# Shaping a minibinder against a Vibrio DUF2787 protein

The target is a DUF2787 domain-containing protein from Vibrio.

Target sequence: MQTLSNLGIQPTIFPISKVLKSHLNERLSQYLQASNPAVLSPQTQSITFNFKDTSYTAEEGGFHPVEIMLKRTDSNQPWTLAYITDFAYLGRVYPELERCLDFDFQSGSCFLFPACYWQSLKNNKHASELYALWETAFLQYLEMDSYNQISVRLL

Starting binder: MSSSSDSSEAKKLAKKIVAVITQFILPWIQYLKRVKGSPDDPDTSSIFATIVTHLRDLIKYVRRQLREFSSDSSSEEEEE

Co-folded model of the target and the binder:
Amino acid sequence: MQTLSNLGIQPTIFPISKVLKSHLNERLSQYLQASNPAVLSPQTQSITFNFKDTSYTAEEGGFHPVEIMLKRTDSNQPWTLAYITDFAYLGRVYPELERCLDFDFQSGSCFLFPACYWQSLKNNKHASELYALWETAFLQYLEMDSYNQISVRLL
Amino acid sequence: MSSSSDSSEAKKLAKKIVAVITQFILPWIQYLKRVKGSPDDPDTSSIFATIVTHLRDLIKYVRRQLREFSSDSSSEEEEE
């Protein structure tokens, strides 16, 4: 039901590809078609997408889980991309699934493991180039059906 | 009319491994090569570590796929 124009995702400090926006719209549409009612509620203020390779473990590797969140303040406001987070099993003795890479467009910052601080996205050529590379890889993983569990949460 | 054969699954696996290497591993290595040439930026080490973490898990994935394929062909008489 929802199209790219219906979500109307606002521009970000790094260009978000049309292909990524199309995938998010398609996943939302698939979720809504299975829902009752099959439409996005005016009260919904966040859409969270989770992409998971359930075979991913610290020992056997695999594709990192990804979370993408869209937000709006009310039904008359456009959707904005809040963050994109990539997780990995980290730690030497007891590896746990933790934030590995995070582009927080809402705050204008990013996190790169193992840094002990968040960096600004503004005038950050390294973050911009890393994002473009990461997005290209993520979209390729989607094309290969590498995530066997994709979910949508509306709040 | 296609059938689900072992050669078809092996071809799909080979394509997936090649795609992981060519579309993810190689471009990340090329990016690291450029980033490593800028040692004065304190954020360079974090970028390297993040990409190495992704590469680590992709290499483990490829090794797992190859191991499981090889093991399936030779494992039926193991517990005699």

Every structure and every effect on binding described here is predicted by computation, not measured.

## Round 1: glutamine in place of Arg34, valine in place of Asp57

The modelled interaction gets weaker, so the starting design remains the template, the best binder so far. Arg34, on the binder's first helix, only grazes the target's Glu129. Asp57, on the second helix, hydrogen-bonds to the target's Tyr56 and His64. Valine cannot make those side-chain bonds and meets the target's Phe63 and Tyr141 as the binder shifts, which suggests that position 57 matters more.

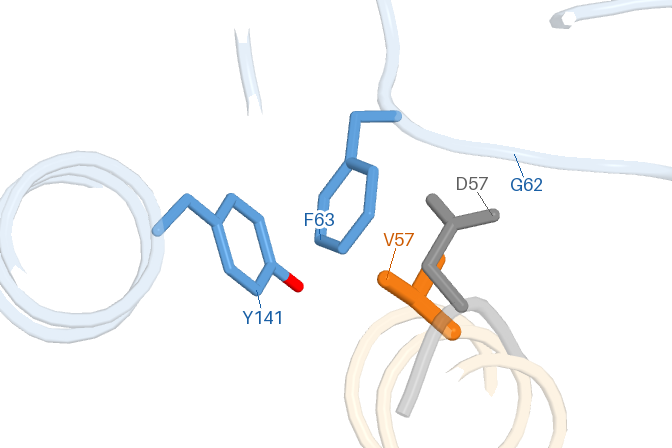
Valine in place of Asp57 near target Gly62, Phe63 and Tyr141, with the old binder laid onto the new pose (old side chain gray, new orange, target blue). Only one of the repeated predictions is pictured each time, with dashes for its possible hydrogen bonds; the text follows the consensus of the predictions, so the two can differ.

## Round 2: asparagine in place of Asp43, lysine in place of Thr53

The prediction is essentially unchanged, and neither replacement is kept. On the second helix, Asn43 gains a hydrogen bond to the target's Gln119, while Lys53 leaves target Cys100 for Ala88, Leu90 and the Tyr89 backbone. Binder Arg56 loses its own bond to that backbone, so the changes may cancel.

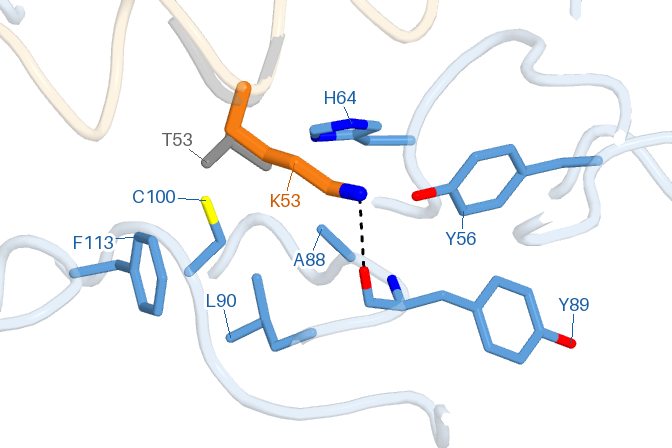
Lysine in place of Thr53, with target Ala88, Tyr89, Leu90 and Cys100.

## Round 3: threonine in place of Ala19, valine in place of Asp57

A large predicted loss rules this pair out. The binder cannot be placed reliably, so there are no new contacts to interpret. First-helix Ala19 only brushes the target's Met144 in the template, which again casts suspicion on removing Asp57, although threonine may contribute.

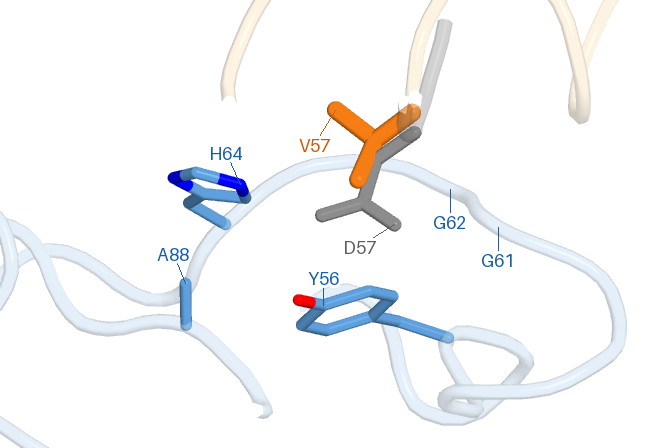
Valine in place of Asp57, with target Tyr56, Gly61, Gly62 and His64.

## Round 4: tyrosine in place of Asp41, proline in place of Ala49

The modelled interaction holds level, and the template stays. Tyr41, in a binder loop, reaches the target's His126, where aspartate has no lasting contact. Pro49 adds target Phe113 to alanine's contact with Pro114. Proline tends to strain a helix, which could offset the extra packing.

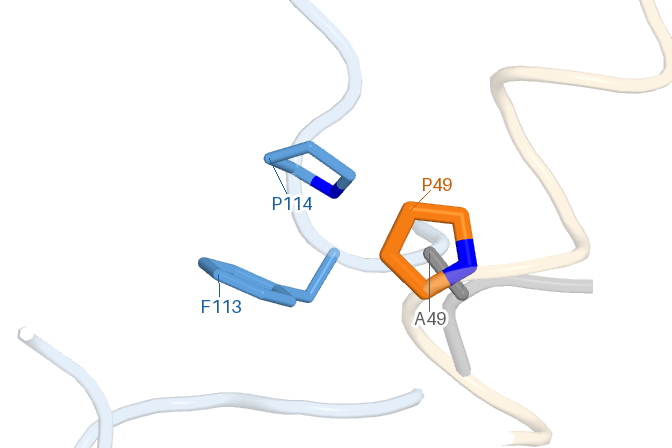
Proline in place of Ala49, with target Phe113 and Pro114.

## Round 5: histidine in place of Trp28, arginine in place of Tyr31

There is neither predicted gain nor loss, and the pair is set aside. On the first helix, Trp28 covers the target's Leu130, Leu133 and Trp134, whereas the smaller histidine retains only Leu133. Arg31 trades tyrosine's bond to the target's His126 backbone for a salt bridge with Glu129, possibly compensating.

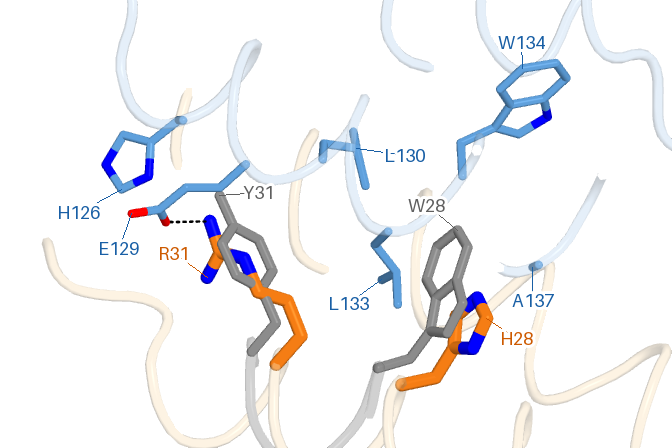
Histidine in place of Trp28 and arginine in place of Tyr31, with target His126, Glu129, Leu130, Leu133 and Trp134.

## Round 6: glutamine in place of Val20, phenylalanine in place of Tyr61

Predicted binding stays about the same, as does the template. First-helix Gln20 gives up valine's packing against the target's Phe63. Second-helix Phe61 lies against target Gly62 and Phe63 just as tyrosine does, so the hydroxyl appears dispensable.

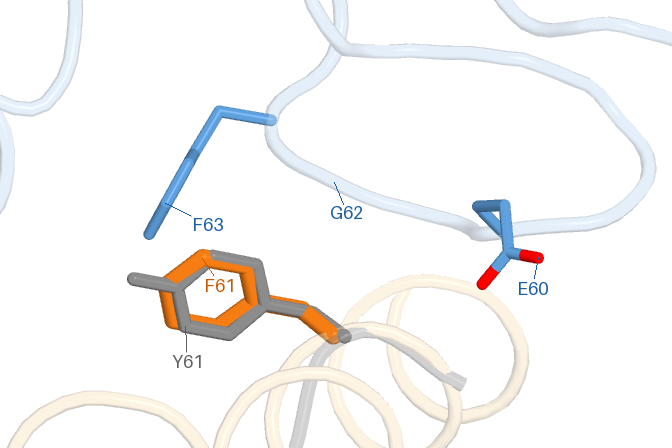
Phenylalanine in place of Tyr61, with target Glu60, Gly62 and Phe63.

## Round 7: alanine in place of Arg34, glutamine in place of Arg64

These replacements leave the prediction steady and are not adopted. Ala34 makes no lasting contact, but arginine has little to lose there. Gln64, on the second helix, still touches the target's Glu60 without arginine's bonds to the Glu60 and Gly61 backbone. Neither arginine seems essential.

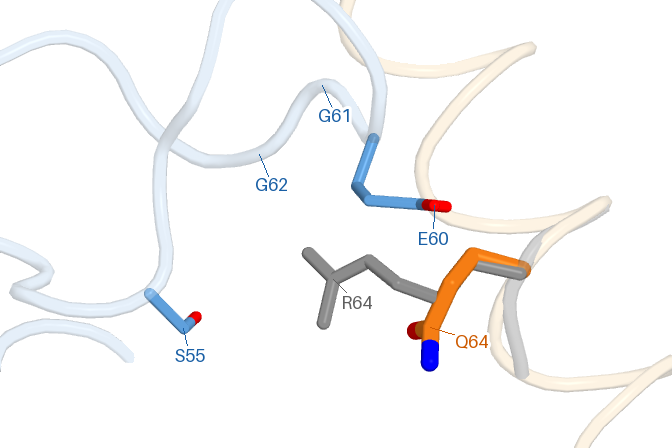
Glutamine in place of Arg64, with target Ser55, Glu60 and Gly61.

## Round 8: asparagine in place of Asp57, isoleucine in place of Leu58

The result is a predicted loss, and the template stands. Asparagine resembles aspartate but lacks its charge, and here it leaves the target's Tyr56 and His64 for Phe63 and Tyr141. Leu58 normally packs against those last two rings, while Ile58 has no stable partner. Either replacement could drive this rearrangement.

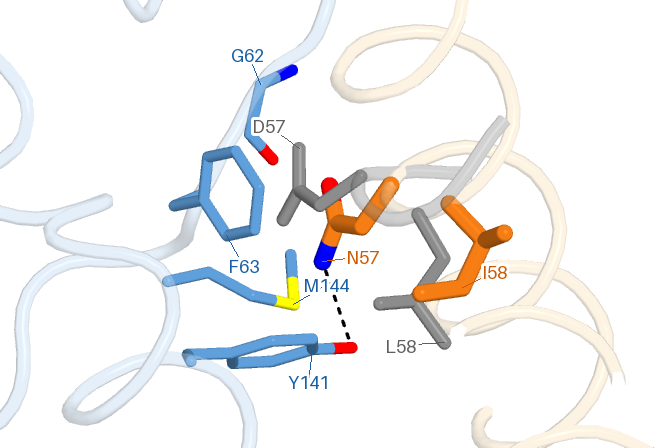
Asparagine in place of Asp57 and isoleucine in place of Leu58 near target Phe63 and Tyr141, with the old binder laid onto the new pose.

## Round 9: lysine in place of Tyr31, alanine in place of Asp41

Little changes in modelled strength, so neither is carried forward. Like arginine earlier, Lys31 forms a salt bridge with the target's Glu129 and rests on Leu133, apparently a fair substitute for tyrosine. Ala41 touches target His126 without evident benefit.

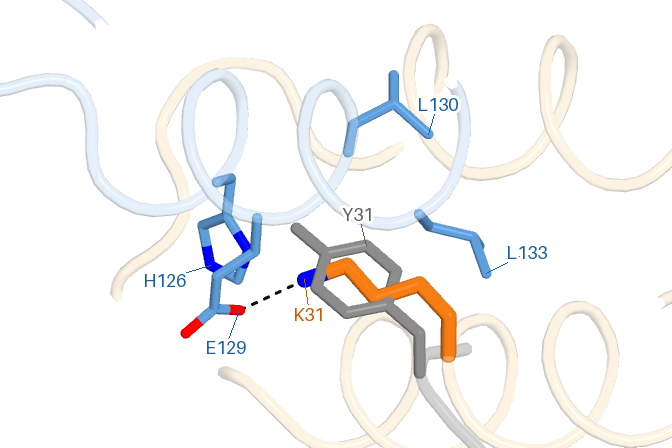
Lysine in place of Tyr31, with target His126, Glu129 and Leu133.

## Round 10: isoleucine in place of Ala49, glutamate in place of Leu58

The pair is neutral in the prediction and is dropped. Ile49 reaches the target's Phe113 as well as Pro114. Glu58 exchanges leucine's nonpolar packing for a hydrogen bond to target Tyr141, so position 58 seems to tolerate quite different chemistry.

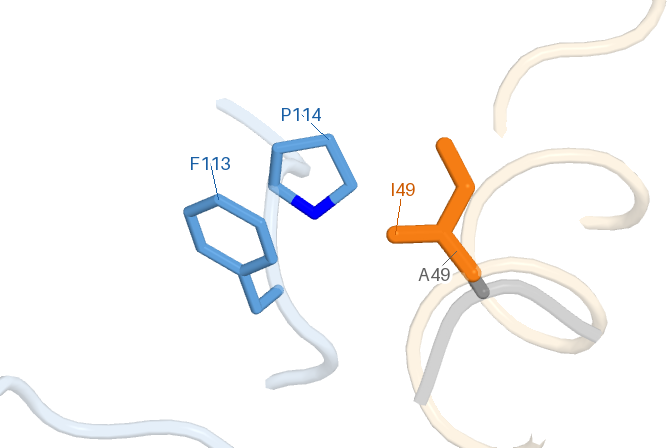
Isoleucine in place of Ala49, with target Phe113 and Pro114.

## Round 11: glutamate in place of Asp41, aspartate in place of His54

This time the modelled interaction gets weaker, and the template is retained. His54, on the second helix, hydrogen-bonds to the target's His64 and Asp86. Aspartate keeps the His64 bond but brings a negative charge close to Asp86. Repulsion is a likely cause, since Glu41 only skims target His126, at a position that has tolerated other changes.

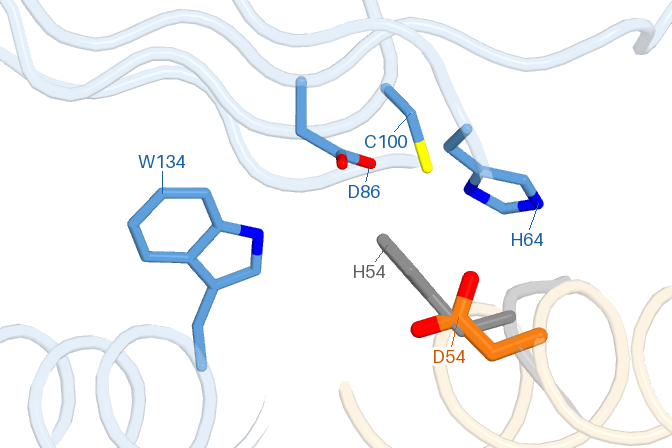
Aspartate in place of His54, with target His64 and Asp86.

## Round 12: arginine in place of Phe24, valine in place of Ile47

No clear change is predicted, and the template carries on. First-helix Arg24 keeps phenylalanine's contact with the target's Tyr141 but swaps Ala137 for Gln140. On the second helix, the shorter Val47 still touches target His126 and loses Leu112, at no evident net cost.

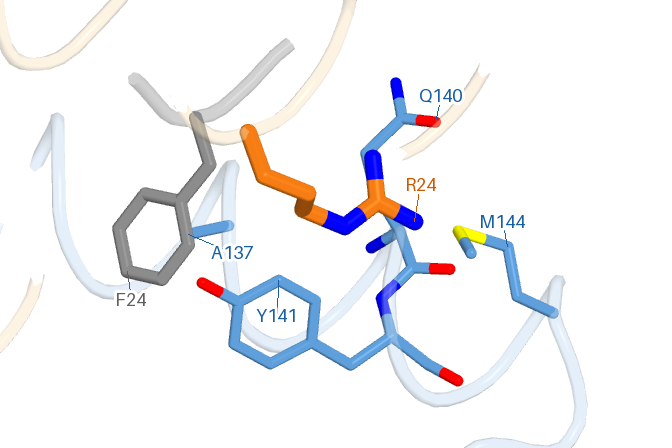
Arginine in place of Phe24, with target Ala137, Gln140 and Tyr141.

## Round 13: arginine in place of Lys16, lysine in place of Arg56

The modelled interaction is about as strong as before, so both are discarded. On the first helix, Arg16 turns a glancing contact into hydrogen bonds with the target's Ser146 and Met144 backbone. Lys56 loses arginine's bond to the target's Tyr89 backbone, perhaps balancing the account.

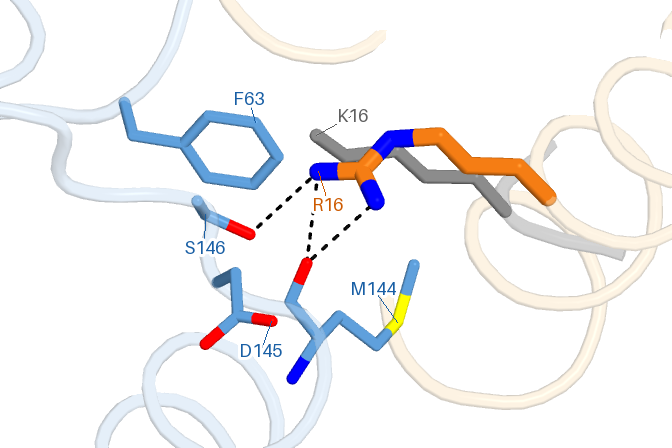
Arginine in place of Lys16, with target Met144, Asp145 and Ser146.

## Round 14: phenylalanine in place of Trp28, valine in place of Thr53

The modelled interaction gets stronger, and both replacements enter the template. Phe28 keeps the target's Leu133 and exchanges Leu130 and Trp134 for Ala137. Valine is about threonine's size, with a methyl where the hydroxyl was, and extends the contact from target Cys100 to Leu90 and Phe113. That nonpolar patch plausibly suits valine, though the credit cannot be divided between the two.

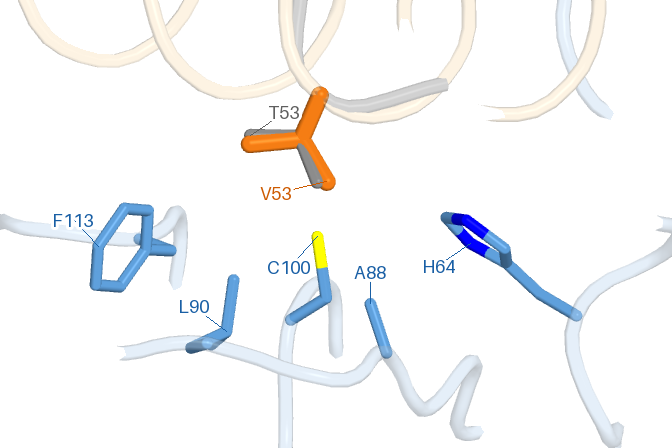
Valine in place of Thr53, with target Leu90, Cys100 and Phe113.

## Round 15: phenylalanine in place of Val20, serine in place of Asp43

Against the new template this is a predicted loss, and neither is kept. Asp43 now hydrogen-bonds to the target's Tyr117 and Gln119, while the shorter serine merely brushes Gln119. Phe20 finds no lasting partner, and valine here only grazes target Met144. The missing bonds offer the simpler explanation.

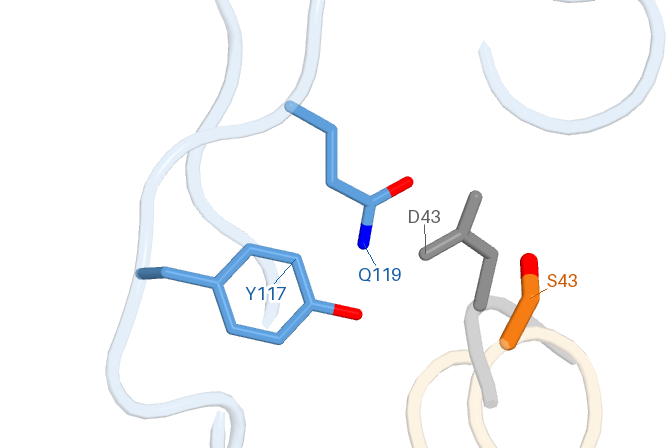
Serine in place of Asp43, with target Tyr117 and Gln119.

## Round 16: serine in place of Asp43, asparagine in place of Asp57

Modelled binding again gets weaker, leaving the template as it is. Ser43 once more loses the bonds to the target's Tyr117 and Gln119. Asn57 stays against target Tyr56, Gly61 and His64 this time, but no longer hydrogen-bonds to Tyr56 or His64. Occupying the right spot seems insufficient, although either replacement could explain the loss.

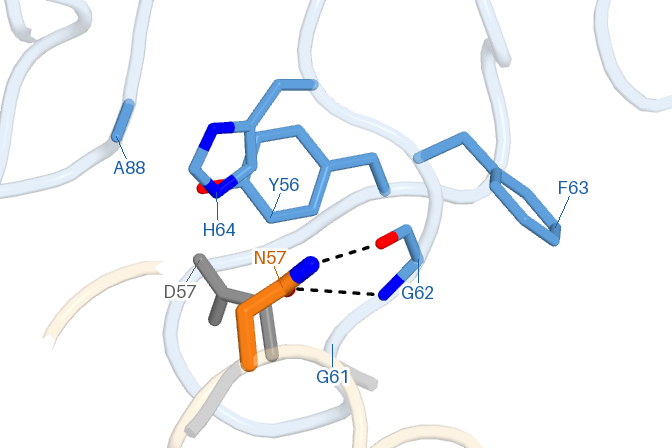
Asparagine in place of Asp57, with target Tyr56, Gly61, Gly62 and His64.

## Round 17: leucine in place of Phe24, leucine in place of Ile47

A predicted gain makes this pair part of the template. Leu24 keeps the target's Ala137, Gln140 and Tyr141 and releases Met144, which binder Val20 now packs against. Leu47 retains target Leu112 and His126 and adds Leu130, and binder Tyr31 gains a hydrogen bond to target Glu129. The leucines may fit these surfaces more closely, but neither is tested alone.

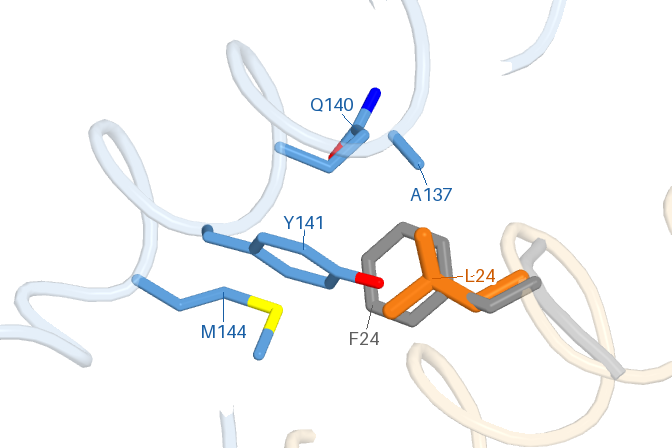
Leucine in place of Phe24, with target Ala137, Gln140, Tyr141 and Met144.

## Round 18: arginine in place of Tyr31, asparagine in place of Tyr61

The modelled interaction gets weaker, and both tyrosines stay. Arg31 replaces a hydrogen bond to the target's Glu129 with a salt bridge. Asn61 still touches target Gly62 and Phe63, but with a small polar group. Since Arg31 appears in a neutral pair on an earlier template, the missing ring at 61 is the likelier cause.

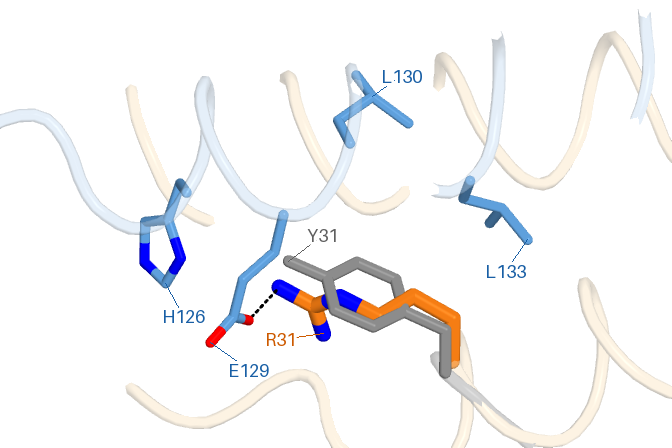
Arginine in place of Tyr31, with target Glu129 and Leu133.

## Round 19: serine in place of His54, leucine in place of Tyr61

The predicted loss is large, and the pair is rejected. Ser54 loses both of histidine's hydrogen bonds, to the target's His64 and Asp86, and scarcely reaches His64. Leu61 keeps tyrosine's partners, target Gly62 and Phe63, but has no flat ring to lay against them. The contacts point mainly to position 54, though both may contribute.

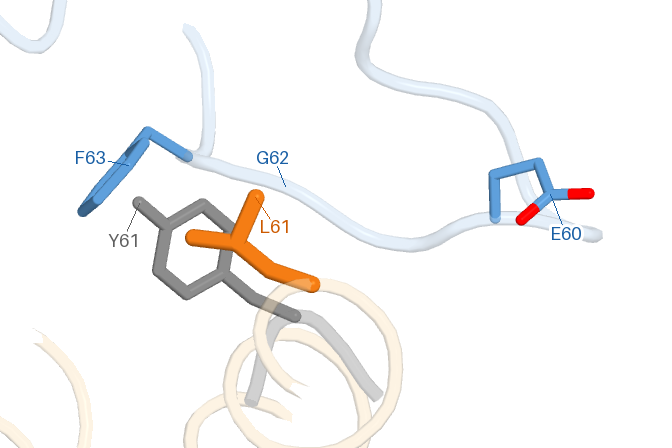
Leucine in place of Tyr61, with target Glu60, Gly62 and Phe63.

## The final design

The best design is the template from round 17, carrying Leu24, Phe28, Leu47 and Val53. It shows a large predicted gain over the start, and its interface is modelled with confidence.

Final binder: MSSSSDSSEAKKLAKKIVAVITQLILPFIQYLKRVKGSPDDPDTSSLFATIVVHLRDLIKYVRRQLREFSSDSSSEEEEE

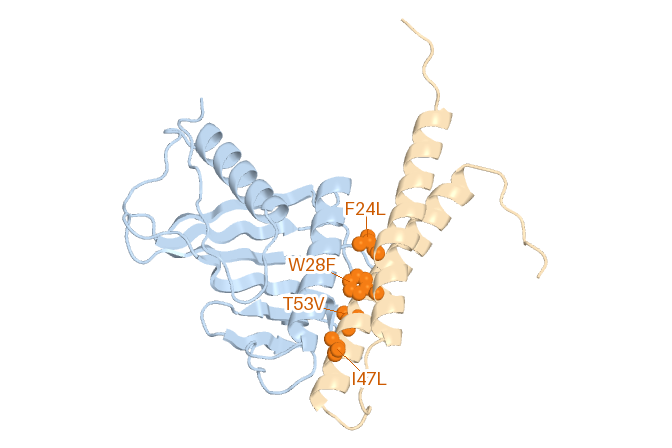
The final complex, with the target pale blue, the binder pale orange and the side chains that differ from the start as orange spheres.

## What this target wants from a binder

The predictions favor a precise polar core on the binder's second helix: histidine at 54, bonding to the target's His64 and Asp86, and aspartate at 57, bonding to its Tyr56 and His64. Aspartate at 43 also appears useful for reaching target Tyr117 and Gln119.

Around this core they favor moderately sized nonpolar side chains. Binder Leu24 and Phe28 lie along the target helix bearing Leu133, Ala137 and Tyr141, Leu47 meets target Leu112 and Leu130, and Val53 meets target Leu90, Cys100 and Phe113. Binder position 61 seems to prefer an aromatic ring against target Gly62 and Phe63, while 31 accepted a positive residue beside target Glu129 on the starting template. Positions 34, 41, 49 and 64 look permissive.

The predictions argue against a negative or very small side chain at 54, valine or asparagine at 57, serine at 43, and asparagine or leucine at 61. Because the replacements all come in pairs, each of these single-position preferences remains an inference.